The starting design is a 63-residue minibinder that rests its first and third helices against a glutaredoxin family protein.

Target sequence: MANIQHVEGQDKGKVLIYTLSTCSWCKKTKRLLKDLKVAYDYIDVDLEDMEEQDRLELIIMKFNPRASFPTIVINDTESINGYKPREIKERFK

Starting binder: MTNREIARLLAEYEAVVKRHGLAAAERAMEATVRSLSPSDRRRLMKFYRRMAAGWPEQAEQLQ

In silico complex, binder last:
């Protein structure tokens, strides 16, 4: 079962970010959401065990065929694939 | 190789990409990759490629 971390903020929908623990673009994305005061959850996929990593990969690929990091899933229906500050700001303004 | 050790190597290679570009990071990685078991190599390279794929305009924007 994945270890979901929560960051407090304004409720702008269900926001779940798939990250790598050491990825700088993932860190920039988290910083941007914090600056925008958006509540979100994240999973550091690289810190999960191998079985869970494989399970998460399949989930991410439903939104992002490359399964690249970060992948921001919104309301389980749409995603922003990568650190895209203009798109993120527009979605959560 | 533990998940923690893989994460440390990924951070190291990302730093090389930022300073010296993607090609330099791949060269620096070769010796480490050669010393790993096939399964460890596969997992390290999978995460490395997915990290790199998330970089915006990566090669041209890393200085």
């Amino acid at each position: 079962m994945a270890n979901i971390q929560h960051v407090e903020g304004q409720d702008k929908g269900k926001v779940l970010i798939y990250t790598l623990s050491t990825c700088s673009w993932c860190k920039k994305t988290k910083r941007l959401l914090k600056d925008l005061k958006v509540a979100y959850d994240y999973i550091d996929v690289d810190l999960e065990d191998m079985e869970e990593q494989d399970r998460l990969e399949l989930i991410i690929m439903k939104f992002n065929p490359r399964a690249s990091f970060p992948t921001i899933v919104i309301n389980d229906t749409e995603s922003i694939n990568g650190y895209k500050p203009r798109e993120i700001k527009e979605r959560f303004k | 190789m533990t998940n923690r050790e893989i994460a440390r190597l990924l951070a190291e290679y990302e730093a090389v990409v930022k300073r010296h570009g993607l090609a330099a990071a791949e060269r620096a990685m070769e010796a480490t990759v050669r010393s790993l078991s096939p399964s460890d190599r596969r997992r390290l390279m999978k995460f490395y490629r997915r990290m790199a794929a998330g970089w915006p305009e990566q090669a041209e924007q890393l200085q």

All structures and rankings here are predictions of the interface, untested by experiment.

On helix 1, Asn3, Ala11 and Glu14 meet the target's Glu48 and its Thr22–Ser24 stretch. On helix 3, Phe47 and Met51 cover target Leu20, Lys46 and Arg50 form salt bridges with target Glu57, and Trp55 and Pro56 lean on target Trp25. Each variant builds on the running best, and its changes are kept only if it comes out ahead.

## Asn3 to aspartate

The first variant puts aspartate in place of Asn3, which hydrogen-bonds to the backbone of target Glu48. It comes out behind in the prediction, with no reliable pose. Aspartate lacks asparagine's side-chain hydrogen-bond donor, and its negative charge probably suits this acidic stretch poorly.

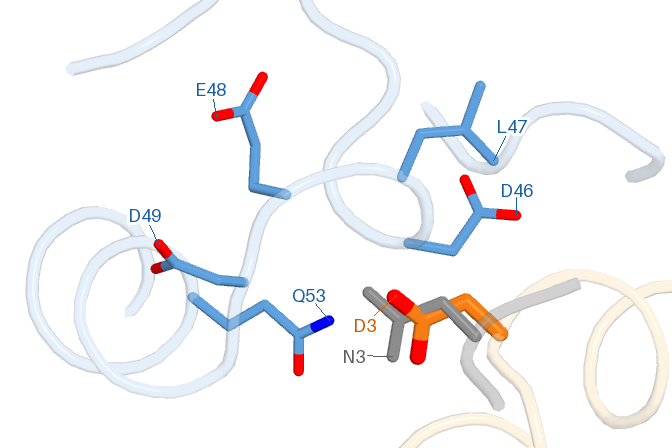
Binder Asn3 (old, gray) and aspartate (new, orange) near target Asp46, Glu48 and Asp49 (blue). The close-ups each come from a single predicted structure, whose polar contacts are dashed; only those that persist from model to model count as bonds in the text.

## Ala7 to glycine

Glycine goes in place of Ala7, which grazes target Ser21, Thr22 and Asp46. The prediction puts this variant behind and leaves its placement uncertain. Glycine's flexibility may loosen helix 1.

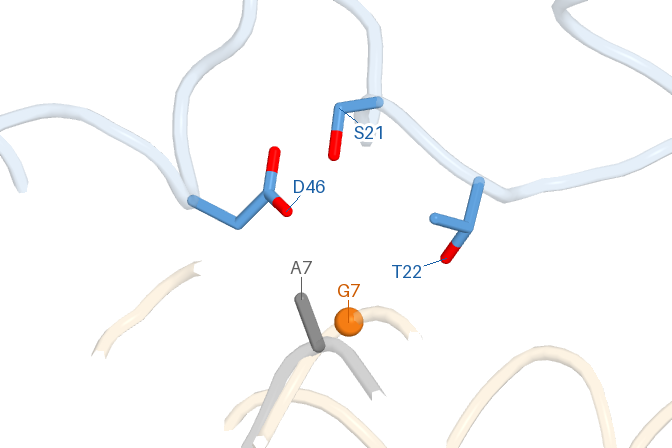
Glycine in place of Ala7, near target Ser21, Thr22 and Asp46.

## Phe47 to tryptophan

Next is tryptophan in place of Phe47, whose ring lies against target Leu20, Asp46 and Gln53. It comes out far ahead in the prediction and becomes the running best.

Tryptophan keeps those partners and adds target Val45 and Phe69, so its larger ring probably fills this partly hydrophobic patch better. Elsewhere, Asn3 gains contact with target Leu47, while Arg43 leaves target Met50 and Met51 leaves target Leu20.

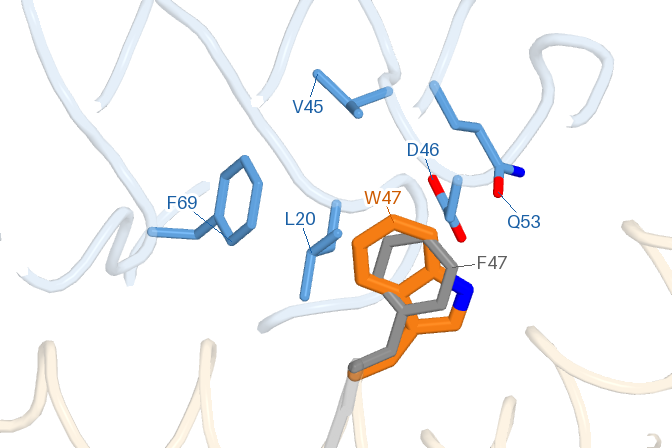
Tryptophan in place of Phe47, among target Leu20, Val45, Asp46, Gln53 and Phe69.

## Ala7 to leucine

This variant has leucine in place of Ala7, whose backbone now hydrogen-bonds to target Thr22. It falls far behind in the prediction and finds no convincing pose. The helix probably passes too close to the target here to admit a bulky side chain.

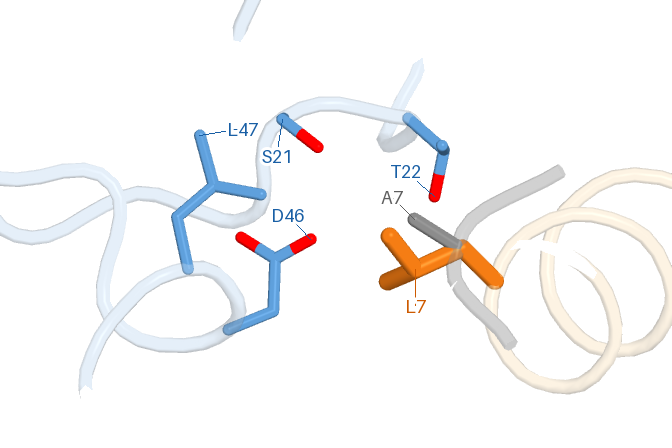
Leucine in place of Ala7, near target Thr22, Asp46 and Leu47.

## Met51 to asparagine

Asparagine goes in place of Met51, which rests on target Cys23. In the prediction it lands far behind, with no dependable pose. In this setting, a short polar side chain may be unable to replace methionine's nonpolar contact.

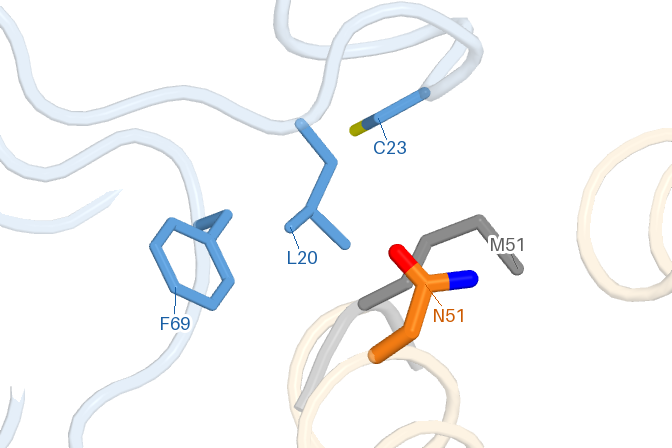
Asparagine in place of Met51, near target Leu20, Cys23 and Phe69.

## Asn3 to proline, Ala53 to serine

Two changes arrive together: proline in place of Asn3, which touches target Leu47 and bonds to Glu48, and serine in place of Ala53, whose backbone hydrogen-bonds to target Arg66. The pair comes out far behind in the prediction. No clear pose emerges, and although proline cannot offer asparagine's hydrogen bond, either change could be responsible.

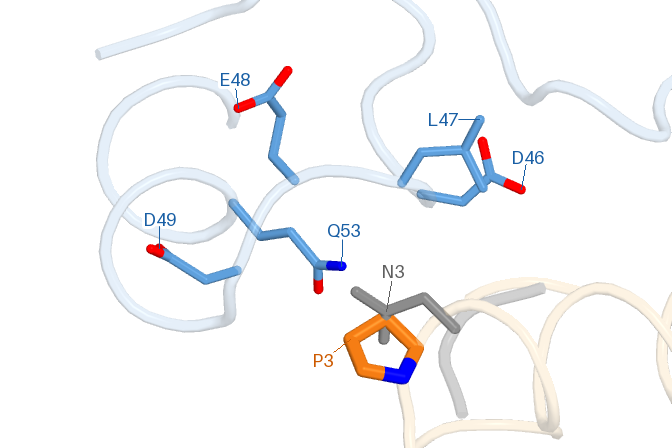
Proline in place of Asn3, near target Leu47 and Glu48.

## Ala53 to glutamine

Here glutamine stands in place of Ala53, the backbone partner of target Arg66. This variant ends up far behind in the prediction, its pose unresolved. Glutamine could make the same backbone bond, so the contacts do not explain the drop.

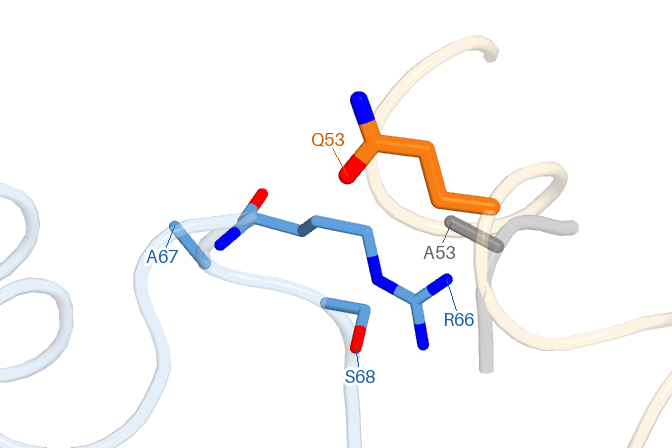
Glutamine in place of Ala53, beside target Arg66, Ala67 and Ser68.

## Arg4 to valine

Valine goes in place of Arg4, which lies along target Leu47. The prediction places it far behind, without a trustworthy pose. Valine may be too short to reach that leucine, and branching next to the backbone tends to weaken helices.

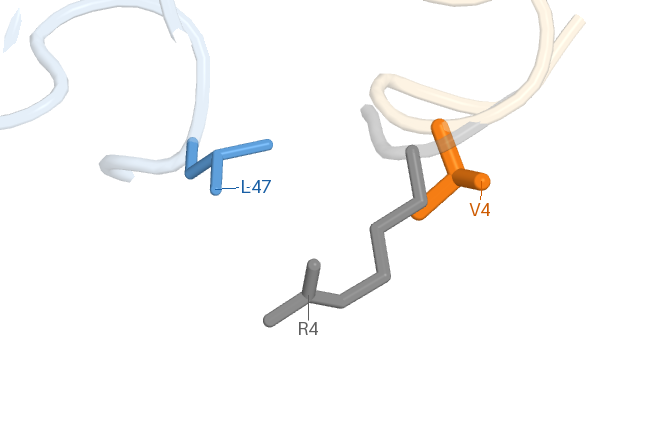
Valine in place of Arg4, beside target Leu47.

## Met51 to glutamine

This change puts glutamine in place of Met51, still the neighbor of target Cys23. It comes out far behind in the prediction and cannot be placed with confidence. Glutamine is about as long as methionine, which suggests that polarity is the difficulty in the current arrangement.

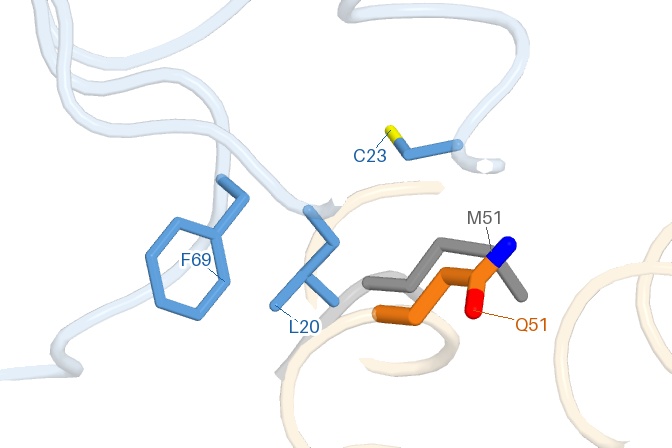
Glutamine in place of Met51, near target Leu20, Cys23 and Phe69.

## Arg50 to valine

Arg50 forms a salt bridge with target Glu57, lies against target Ala67 and Phe69, and shares a backbone hydrogen bond with the latter. With valine in place of Arg50, the design drops far behind in the prediction.

Valine retains only the packing against target Phe69. Met51 and Pro56 lose contacts too, though the binder's own Glu57 pairs with target Arg66 and Gln58 reaches target Trp25 and Phe69. Arginine's charge and reach are probably both missed.

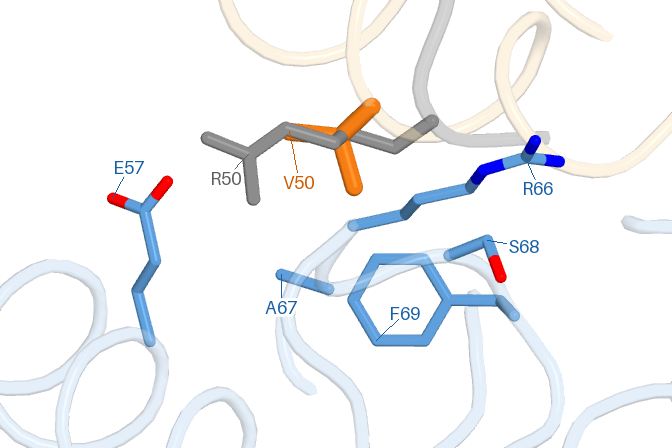
Valine in place of Arg50, near target Glu57, Ala67 and Phe69.

## Lys18 to leucine

Next comes leucine in place of Lys18, which hydrogen-bonds to target Ser24. The variant comes out ahead in the prediction and is carried forward. Leucine merely brushes that serine, so the contacts offer little explanation. A nonpolar, helix-friendly residue may simply sit more comfortably at this edge.

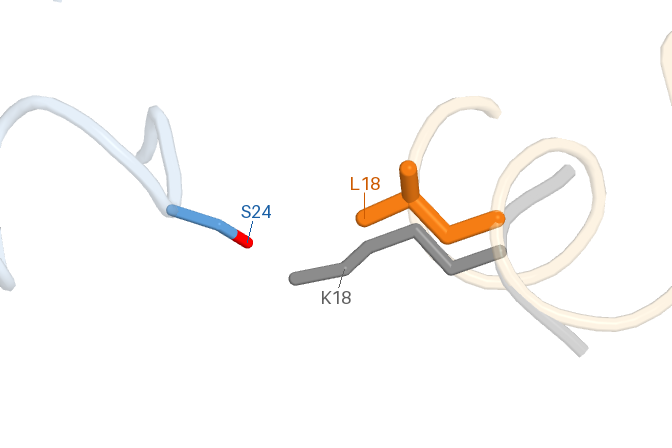
Leucine in place of Lys18, beside target Ser24.

## Ala7 to serine, Trp47 to leucine

This variant combines serine in place of Ala7, the backbone partner of target Thr22, with leucine in place of Trp47, which spans the patch around target Leu20 and Phe69. It finishes behind in the prediction.

Serine keeps the backbone bond and adds a hydrogen bond to target Asp46, the only partner that leucine retains. Arg50 loses its salt bridge, while Lys46 gains one with target Asp54. Losing the large ring is a plausible cause, though neither change is tested alone.

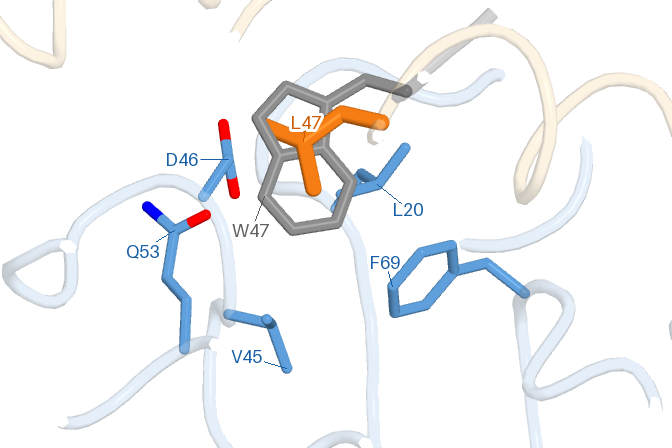
Leucine in place of Trp47, among target Leu20, Asp46 and Phe69.

## Asn3 to leucine, Met51 to asparagine

Leucine goes in place of Asn3, which contacts target Leu47 and Glu48, and asparagine in place of Met51, which contacts target Cys23. Together they come out ahead in the prediction, and both join the running best.

The pose shifts. Leu3 settles against target Leu20, Val45, Asp46 and Gln53, and Ala7 also meets target Leu20 and Asp46 as Trp47 leaves them. Asn51 touches target Ser68 and hydrogen-bonds to the backbone of target Phe69. Asparagine alone fell far behind earlier, so its value seems to depend on its surroundings, perhaps because the shift gives its amide a partner.

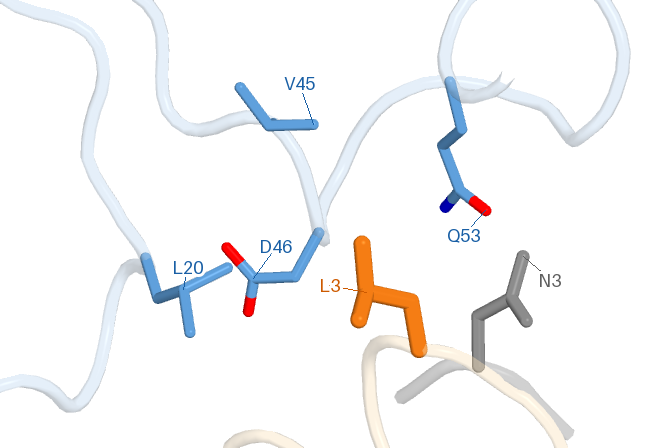
Leucine in place of Asn3, with the old binder laid onto the new pose, near target Leu20, Val45, Asp46 and Gln53.

## Gln61 to isoleucine

The change here is isoleucine in place of Gln61, which leans on target Tyr83 and Pro85. The prediction leaves it far behind. Isoleucine holds only the proline, and Gln58 loses target Gly82. A stiff, branched side chain may follow this surface less well.

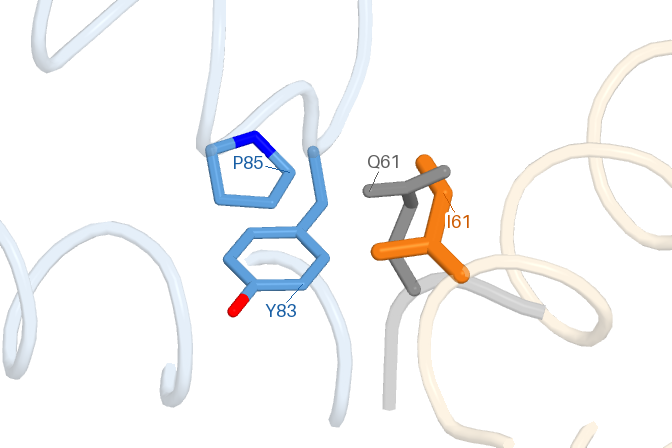
Isoleucine in place of Gln61, beside target Tyr83 and Pro85.

## Glu14 to leucine

Glu14 hydrogen-bonds to both the backbone and side chain of target Ser24 and touches target Trp25. Leucine in place of Glu14 comes out far behind in the prediction, with no settled pose. Its side chain cannot form those bonds, which probably anchor helix 1.

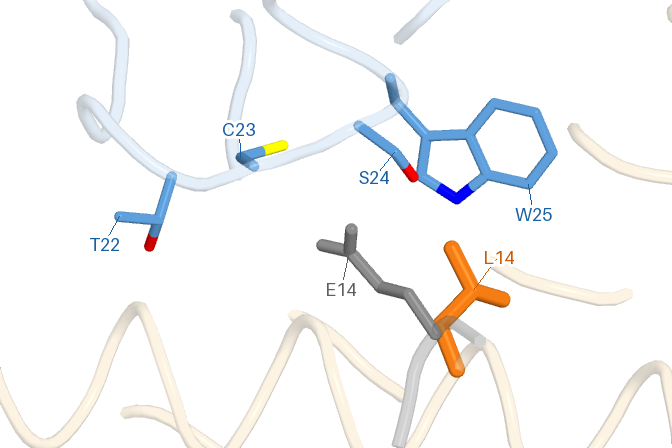
Leucine in place of Glu14, near target Cys23, Ser24 and Trp25.

## Arg50 to methionine, Gln61 to glutamate

This variant has methionine in place of Arg50, now engaged with target Glu57 and Arg66, and glutamate in place of Gln61, which touches target Tyr83 and Pro85. It trails far behind in the prediction and lacks a reliable pose. Methionine cannot make the salt bridge, but glutamate's added charge could also contribute.

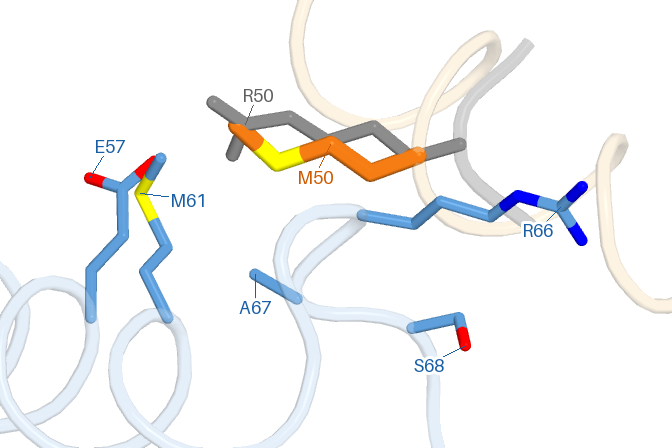
Methionine in place of Arg50, near target Glu57, Met61 and Arg66.

## Val17 to phenylalanine

Phenylalanine goes in place of Val17, which has no consistent contact with the target. The prediction puts it ahead, making it the running best. The ring only skims target Trp25, while Glu14 gains a hydrogen bond to that tryptophan and Gln61 loses target Tyr83. The benefit may be indirect, through a better-seated Glu14.

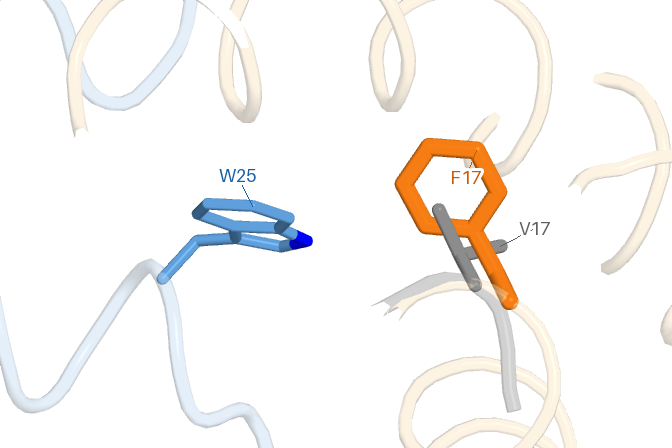
Phenylalanine in place of Val17, beside target Trp25.

## Arg50 to lysine, Gln58 to valine

Lysine in place of Arg50, the partner of target Glu57 and Arg66, accompanies valine in place of Gln58, which touches target Trp25, Gly82 and Tyr83 and hydrogen-bonds to the tyrosine's backbone. The variant comes out far behind in the prediction.

Lysine preserves arginine's contacts, whereas valine loses the hydrogen bond and target Gly82. Glu14 also loses its bond to target Trp25 and Leu62 leaves target Lys28, despite new contacts elsewhere with target Thr22 and Lys84. This points toward the valine, although the two effects cannot be separated.

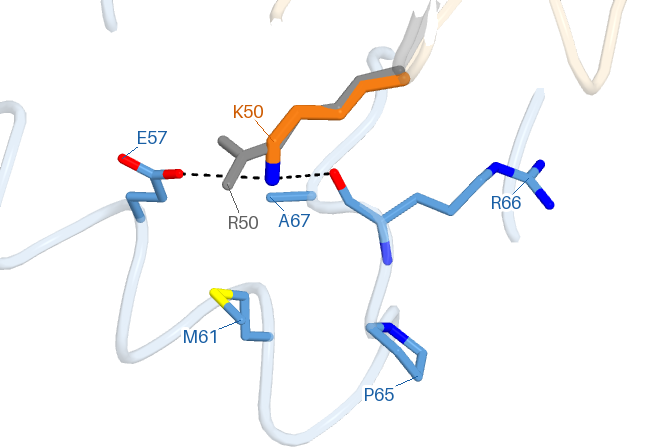
Lysine in place of Arg50, near target Glu57, Arg66 and Ala67.

## What this target wants from a binder

The overall best carries Leu3, Phe17, Leu18, Trp47 and Asn51. It comes out far ahead of the start in the prediction, with a confidently modelled interface.

Final binder: MTLREIARLLAEYEAVFLRHGLAAAERAMEATVRSLSPSDRRRLMKWYRRNAAGWPEQAEQLQ

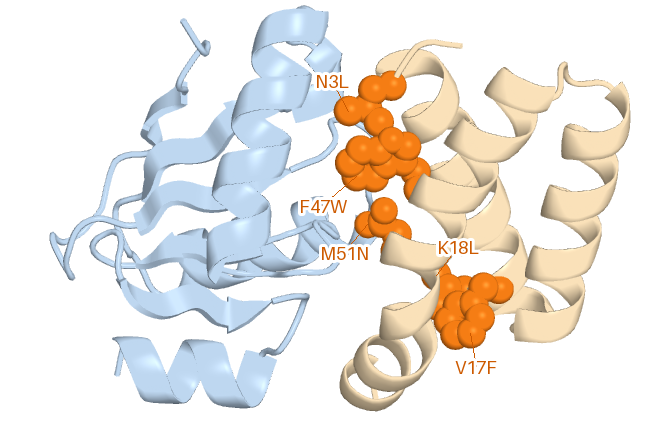
The final complex, with the target pale blue, the binder pale orange and side chains that differ from the start as orange spheres.

On helix 1, the predictions favor leucine at position 3 against target Leu20 and Val45, when paired with asparagine at 51 by the target's Ser68–Phe69 loop. They also favor a long arginine at 4, a small alanine at 7, glutamate at 14 to hydrogen-bond with target Ser24, and hydrophobic residues at 17 and 18 near target Trp25.

On helix 3, they favor a large aromatic ring at 47 against target Phe69, a long, positive side chain at 50 for target Glu57, and alanine at 53. Glutamines at 58 and 61 suit the target's Gly82–Pro85 stretch.

The predictions argue against aspartate at 3, glycine at 7, extra bulk at 7 or 53, leucine at 14 and an amide introduced alone at 51. Every variant that puts valine or isoleucine in place of an interface arginine or glutamine also comes out far behind.